# An antibody Fv against UPF0235 protein A3I40_04020

A glutamine sits just past the end of a helix in UPF0235 protein A3I40_04020, from the Parcubacteria group, and both chains of the starting antibody reach for it. All structures and binding outcomes here are computed, not measured.

Target: MKISVKVRTGAREEGVEEIDDNSFLVRVKAEPIDDKANKALLRVLARYFQVTPSVIKIIHGRSSKHKLIDVPLDNGQL

Starting Fv: VH: QVQLVESGGGLIQPGGSLRLSCAVSGFTFRKGFMTWVRQAPGKGLEWVSVITQFGVIKYADSVVGRFTISRDNSKNTLYLQMNSLRAEDTAVYYCASNVLRFLIGKPLEYWGQGTLVTVSS VL: DIQMTQSPSTLSASVGDRVTITCRASQSIDDELAWYQQKPGKAPKLLIYDASKLQSGVPSRFSGSGSGTEFTLTISSLQPDDFATYYCQQLDTNRPYTFGQGTKVDIK

That glutamine is target Q50. The helix before it carries R47, Y48 and F49, with a strand and several glutamates nearby. Numbering is sequential along each chain, and residues marked heavy or light are the antibody's; all others are the target's. Each mutant is compared with the parent, the best design so far.

## Heavy G32Y and F102V

Heavy G32 has no steady target contact, while heavy F102 rests on E17. What comes of enlarging one and shrinking the other? The pair is expected to reduce affinity and is dropped. No reliable pose emerges, so contacts cannot explain why.

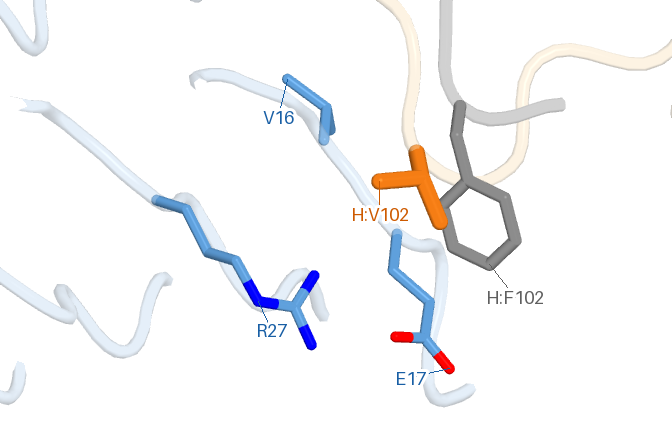
Heavy F102V near target V16, E17 and R27, with the old side chain gray, the new one orange and target residues blue. Here and below, any dashes link polar atoms that lie close in one sampled model; a bond that most other predictions lack is treated as absent in the text.

## Heavy F33N, L100P and I104V, light T93V

Heavy F33 lies against Q50, heavy L100 has no steady partner, heavy I104 meets E14, G15, V44 and R47, and light T93 meets R47 and Q50. How does this broad remodelling fare?

The mutant is predicted to bind far more tightly and becomes the parent. Heavy P100 and V104 both reach Y48, light V93 covers A46 and Q50, and heavy N33 only grazes Q50. Heavy K31 gains a salt bridge to E18, and heavy F102 trades its E17 contact for a backbone hydrogen bond with V16. CDR-H3 may be better seated, but no single replacement can claim the gain.

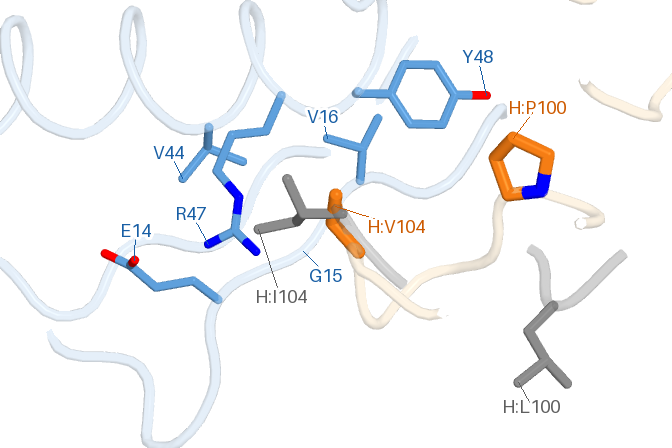
Heavy I104V and L100P near target G15, V16, V44, R47 and Y48.

## Heavy F54Y

Heavy F54, in CDR-H2, nestles among M1, F24, Y48, F49 and L73. Does a hydroxyl belong in such hydrophobic company? It is expected to enhance affinity, and the replacement is kept. Tyrosine preserves the packing and adds hydrogen bonds to E18 and Y48, which probably repay the cost of burying a polar group, although the light D50 salt bridge to R47 lapses.

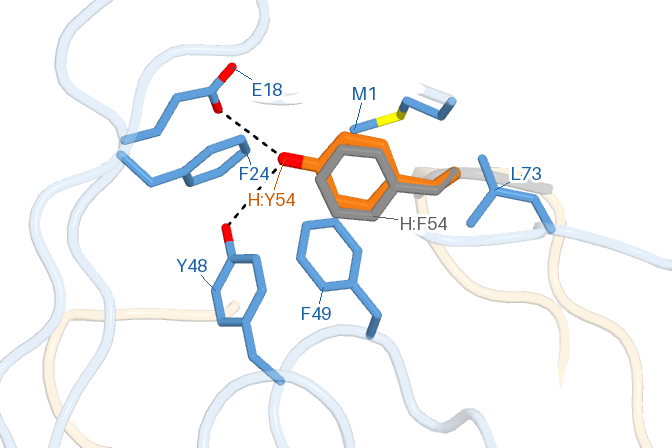
Heavy F54Y among target M1, E18, F24, Y48, F49 and L73.

## Heavy V99I

Heavy V99, in CDR-H3, has no lasting target contact. Will an extra carbon matter? It is predicted to be tolerated, without benefit, so the parent stays. Isoleucine finds no partner either.

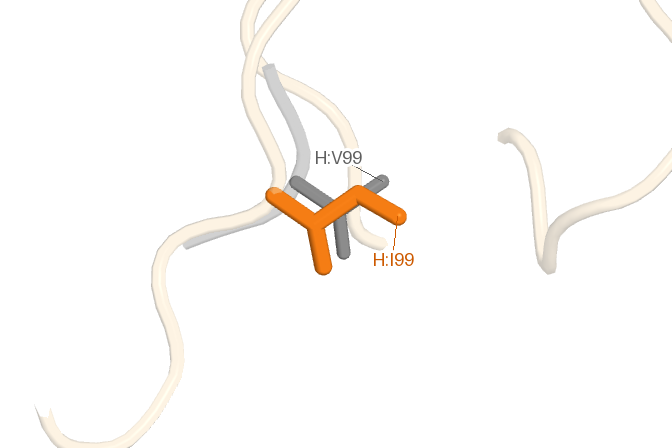
Heavy V99I, with no target residue close enough to draw.

## Heavy V50F

Heavy V50 only brushes Q50. Is a ring that reaches farther an asset? This mutant comes out behind in the prediction. The ring does meet Q50, but heavy K58 and light Y97 stop packing there, and heavy Y54 loses its bond to E18. The added bulk seems to displace established partners.

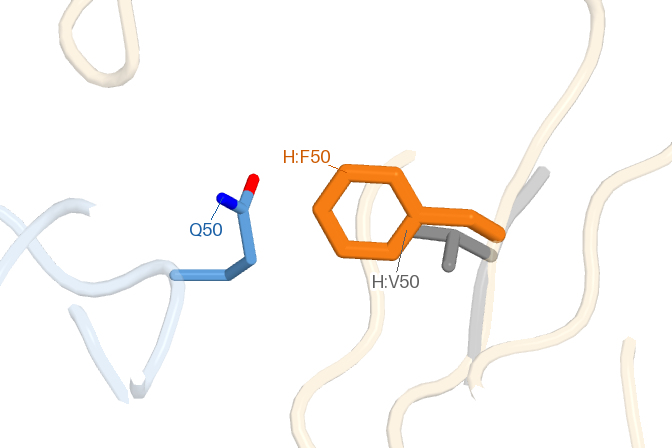
Heavy V50F beside target Q50.

## Heavy N33H, G55Y and F102V, light N94R

Heavy N33 skims Q50, heavy G55 skims L73 and N75, and light N94 skims T52 and P53. Heavy F102 lies on G15 and R27 and bonds to V16. What do three larger side chains and a smaller one achieve?

They are predicted to destabilize the complex greatly. Heavy H33 bonds to the Y48 backbone and light R94 meets T52, but heavy Y55 gains no hold, heavy V102 loses steady contact and the heavy Y54 bond to E18 disappears. The blame cannot be divided.

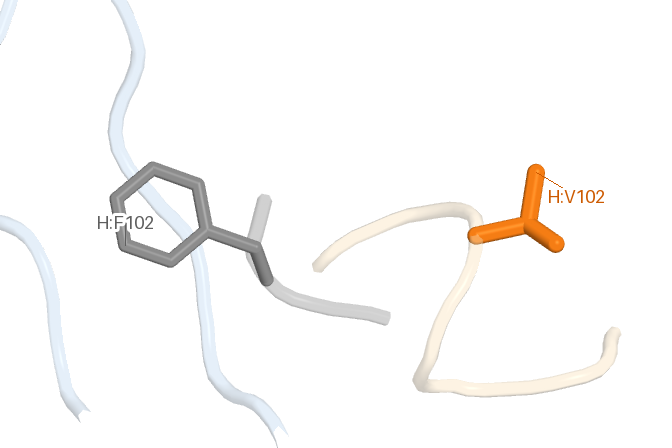
Heavy F102V, with the old binder laid onto the new pose and no target residue close enough to draw.

## Heavy K58L

Heavy K58 lies along Q50 and hydrogen-bonds to its backbone. Can leucine stand in? The mutant is predicted to bind much more weakly. Leucine contacts N75 instead, and light V93 also lets go of Q50. Lacking an amine, leucine cannot supply the hydrogen bond that probably anchors this loop.

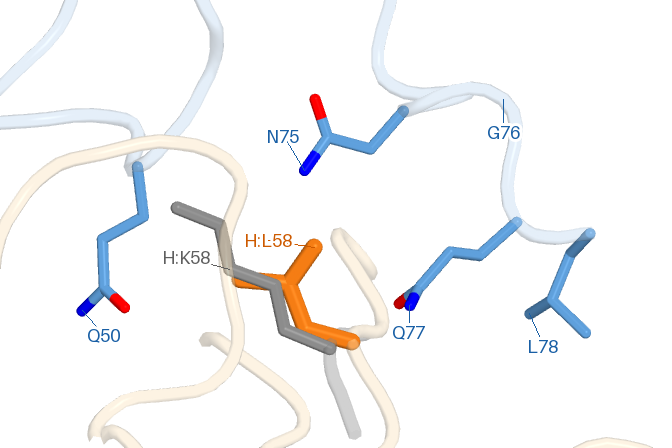
Heavy K58L near target Q50, N75 and Q77.

## Heavy Y54L and L103I

Heavy Y54 fills the hydrophobic patch and bonds to E18 and Y48, whereas heavy L103 grazes E13, E14 and G15. Will aliphatic side chains serve at both? The pair is predicted to be severely damaging, and no trustworthy pose is found. Losing the tyrosine's ring and hydroxyl is the likelier cause, though it is not tested alone.

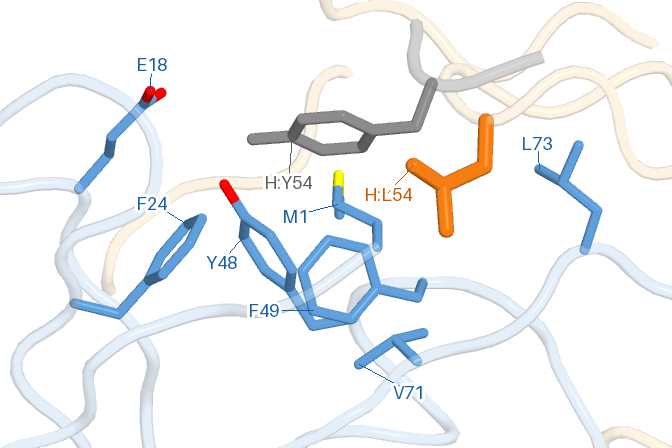
Heavy Y54L among target M1, E18, F24, Y48, F49 and L73.

## Heavy T52S and V104I

Heavy T52 sits against Q50, and heavy V104 against R47 and Y48. What if the first loses a carbon and the second regains one? Together they are expected to reduce affinity. Serine still meets Q50, while isoleucine leaves Y48 for G15 and V44. Heavy K58 and light Y97 lose their Q50 packing and heavy Y54 its E18 bond, suggesting a shifted fit that either replacement could cause.

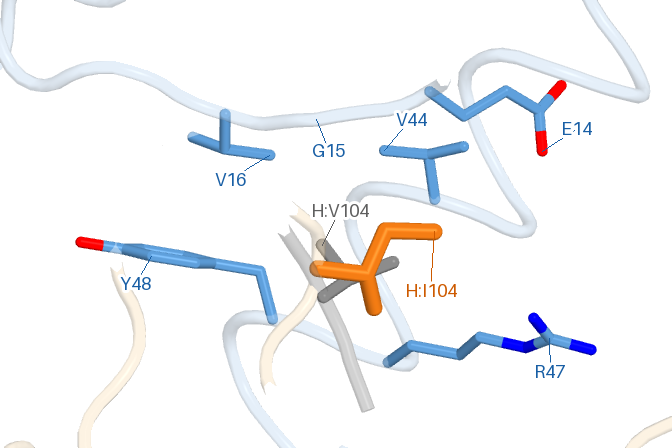
Heavy V104I near target G15, V44, R47 and Y48.

## Heavy K31E and T52H, light D31Q and K53R

Heavy K31 forms a salt bridge with E18, as light D31 does with R47. Heavy T52 touches Q50, and light K53 brushes E13. How does the interface take a reshuffling of charge? The mutant falls far behind in the prediction, with no dependable pose. Repulsion between heavy E31 and E18 is plausible, as is crowding by heavy H52, but neither is established.

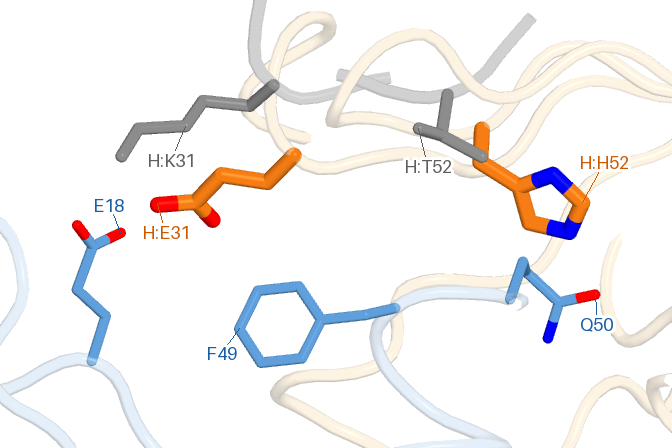
Heavy T52H and K31E near target E18, F49 and Q50.

## Heavy F102V

Heavy F102 rests on G15 and R27 and pairs with the V16 backbone. What does this replacement do alone? Predicted affinity is about unchanged, and the parent stands. Valine gives up the packing but keeps the backbone bond, so the ring appears dispensable here. The earlier losses involving heavy F102V may therefore stem from its companions.

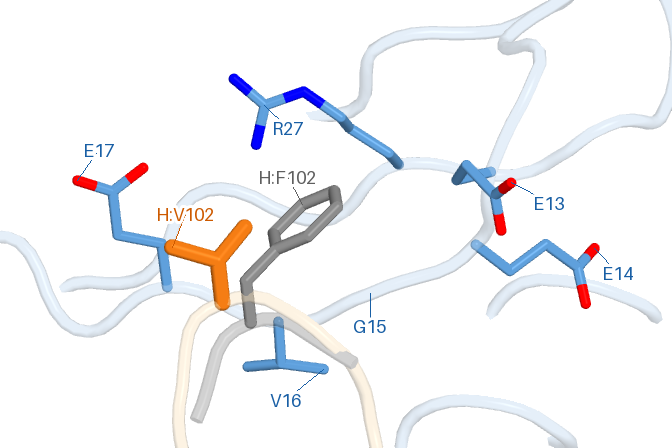
Heavy F102V near target G15, V16, E17 and R27.

## Heavy Y59F and F102Y, light D31Q and Y97N

Heavy Y59 holds Q77, heavy F102 meets G15, V16 and R27, light D31 pairs with R47, and light Y97 both bonds to and leans on Q50. Where does redistributing these polar groups lead?

The set is predicted to destabilize the complex. Heavy Y102 adds a hydrogen bond to R27, but heavy F59 scarcely reaches Q77, both new light residues lack steady contact, and heavy Y54 loses E18. These losses presumably outweigh the gain.

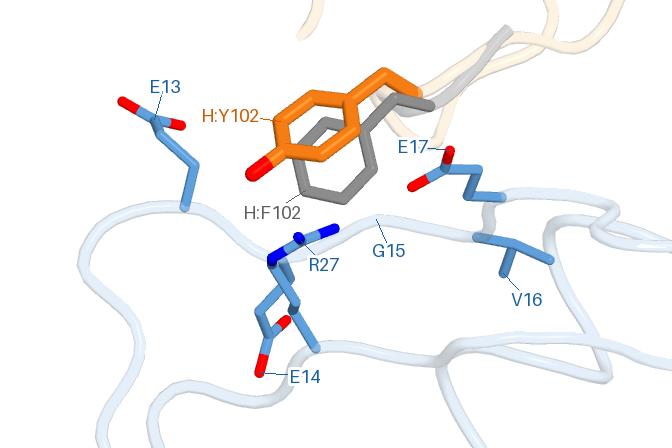
Heavy F102Y near target G15, V16 and R27.

## Heavy V56I, Y59L and R101P, light P96N

Heavy V56 contacts V51 and L73, heavy Y59 holds Q77, heavy R101 grazes V16 and Y48, and light P96 has no steady partner. What follows when one loop gains a proline and another loses one, alongside two CDR-H2 changes?

The mutant is expected to reduce affinity sharply. Heavy I56 keeps its contacts, but the other new residues make no steady ones, and heavy F102 loses V16 and R27. Proline may bend the neighboring backbone out of register, though it is only one suspect.

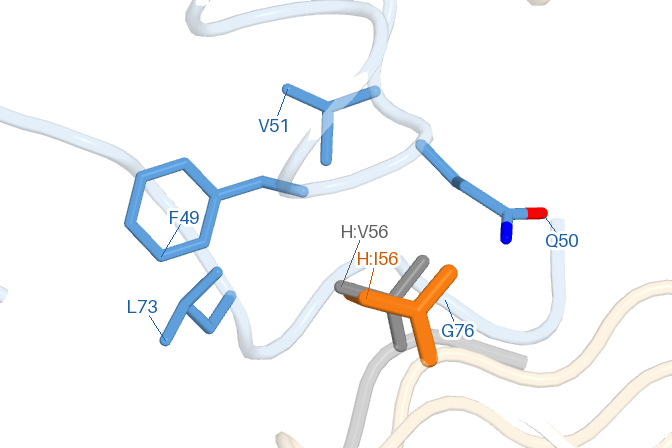
Heavy V56I near target V51 and L73.

## Heavy R101S and light N94S

Heavy R101 only skims V16 and Y48, and light N94 only skims T52 and P53. Does trimming both to serine make a difference? The pair is predicted to be advantageous and becomes the parent. Heavy S101 still grazes V16, and light S94 grazes T52 and P53, so the contacts leave the gain unexplained.

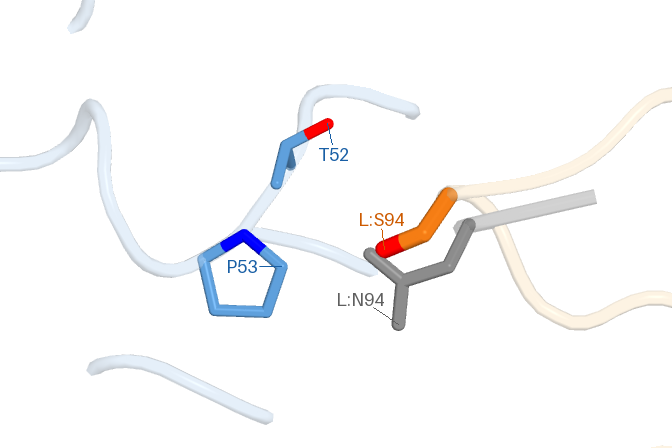
Light N94S near target T52 and P53.

## Heavy N98W

Heavy N98, at the base of CDR-H3, has no steady target contact. What can tryptophan do from there? The mutant is predicted to bind far more weakly. The indole reaches Q50, but light Y97 stops packing there and heavy Y54 loses its bonds to E18 and Y48. As with heavy V50F, bulk beside Q50 seems to unsettle the fit.

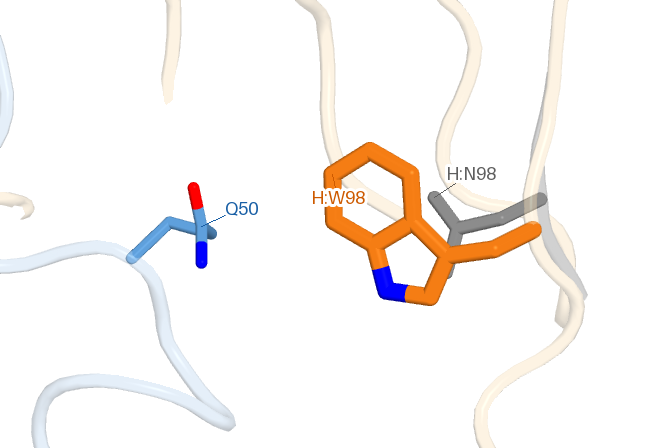
Heavy N98W beside target Q50.

## Heavy N98W and light E32N

Heavy N98 again starts without a steady partner, while light E32 lies against R47. Does a neutral amide there change how the tryptophan fares? This mutant also comes out far behind in the prediction. Light N32 hydrogen-bonds to R47, yet heavy Y54 again loses E18 and Y48. The tryptophan alone suffices for a large loss, so light E32N cannot be judged.

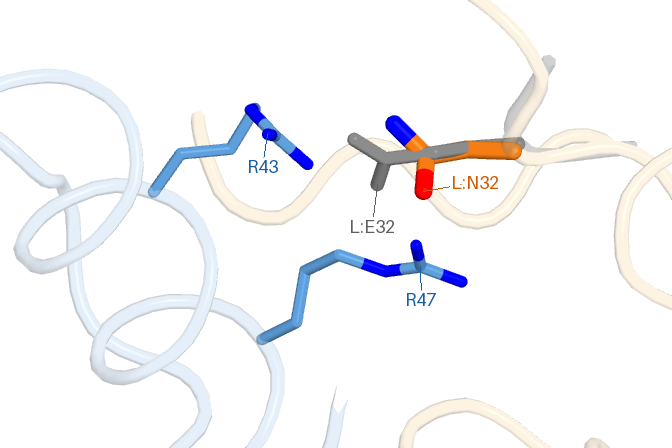
Light E32N near target R43 and R47.

## Heavy G105Q

Heavy G105 just brushes R47. What does adding a side chain bring? It is predicted to be tolerated but no better, and is not kept. Glutamine merely skims R47, Y48 and Q50, while heavy V104 slips off R47 and light K53 loses its salt bridge to E13.

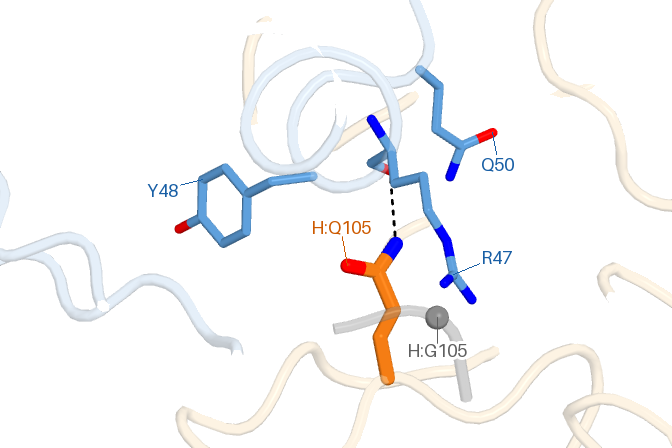
Heavy G105Q near target R47, Y48 and Q50.

## What this target asks of a binder

The best design carries heavy F33N, F54Y, L100P, R101S and I104V with light T93V and N94S. It is predicted to bind far more tightly than the start, with a confidently modelled interface.

Final Fv: VH: QVQLVESGGGLIQPGGSLRLSCAVSGFTFRKGNMTWVRQAPGKGLEWVSVITQYGVIKYADSVVGRFTISRDNSKNTLYLQMNSLRAEDTAVYYCASNVPSFLVGKPLEYWGQGTLVTVSS VL: DIQMTQSPSTLSASVGDRVTITCRASQSIDDELAWYQQKPGKAPKLLIYDASKLQSGVPSRFSGSGSGTEFTLTISSLQPDDFATYYCQQLDVSRPYTFGQGTKVDIK

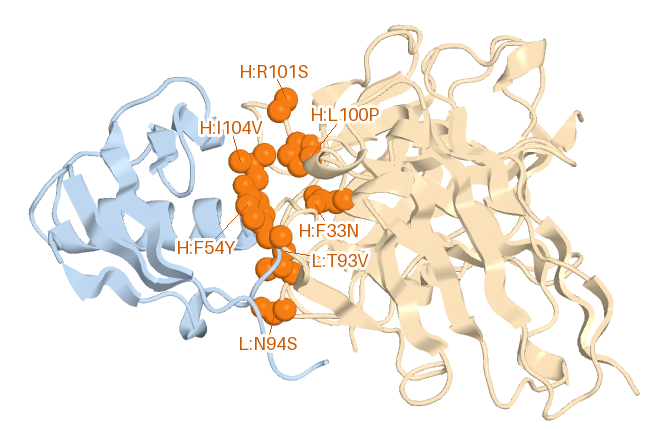
The final complex, with the target pale blue, the binder pale orange and side chains that differ from the start as orange spheres.

The predictions favor tyrosine at heavy 54, its ring among M1, F24, Y48, F49 and L73 and its hydroxyl near E18 and Y48. They favor lysine at heavy 58 to bond with the Q50 backbone, with heavy T52, light V93 and light Y97 surrounding that glutamine.

In CDR-H3, heavy 102 offers V16 a backbone hydrogen bond with either phenylalanine or valine, while a compact valine at heavy 104 lies against R47 and Y48. The best model also matches charges, though these are not tested singly: heavy K31 and light K53 face E18 and E13, and light D31 and D50 face R43 and R47.

The predictions disfavor large rings at heavy 50 or 98 and leucine at heavy 58. An extra contact with Q50 appears to be a poor trade when it displaces existing partners or costs heavy Y54 its hydrogen bonds.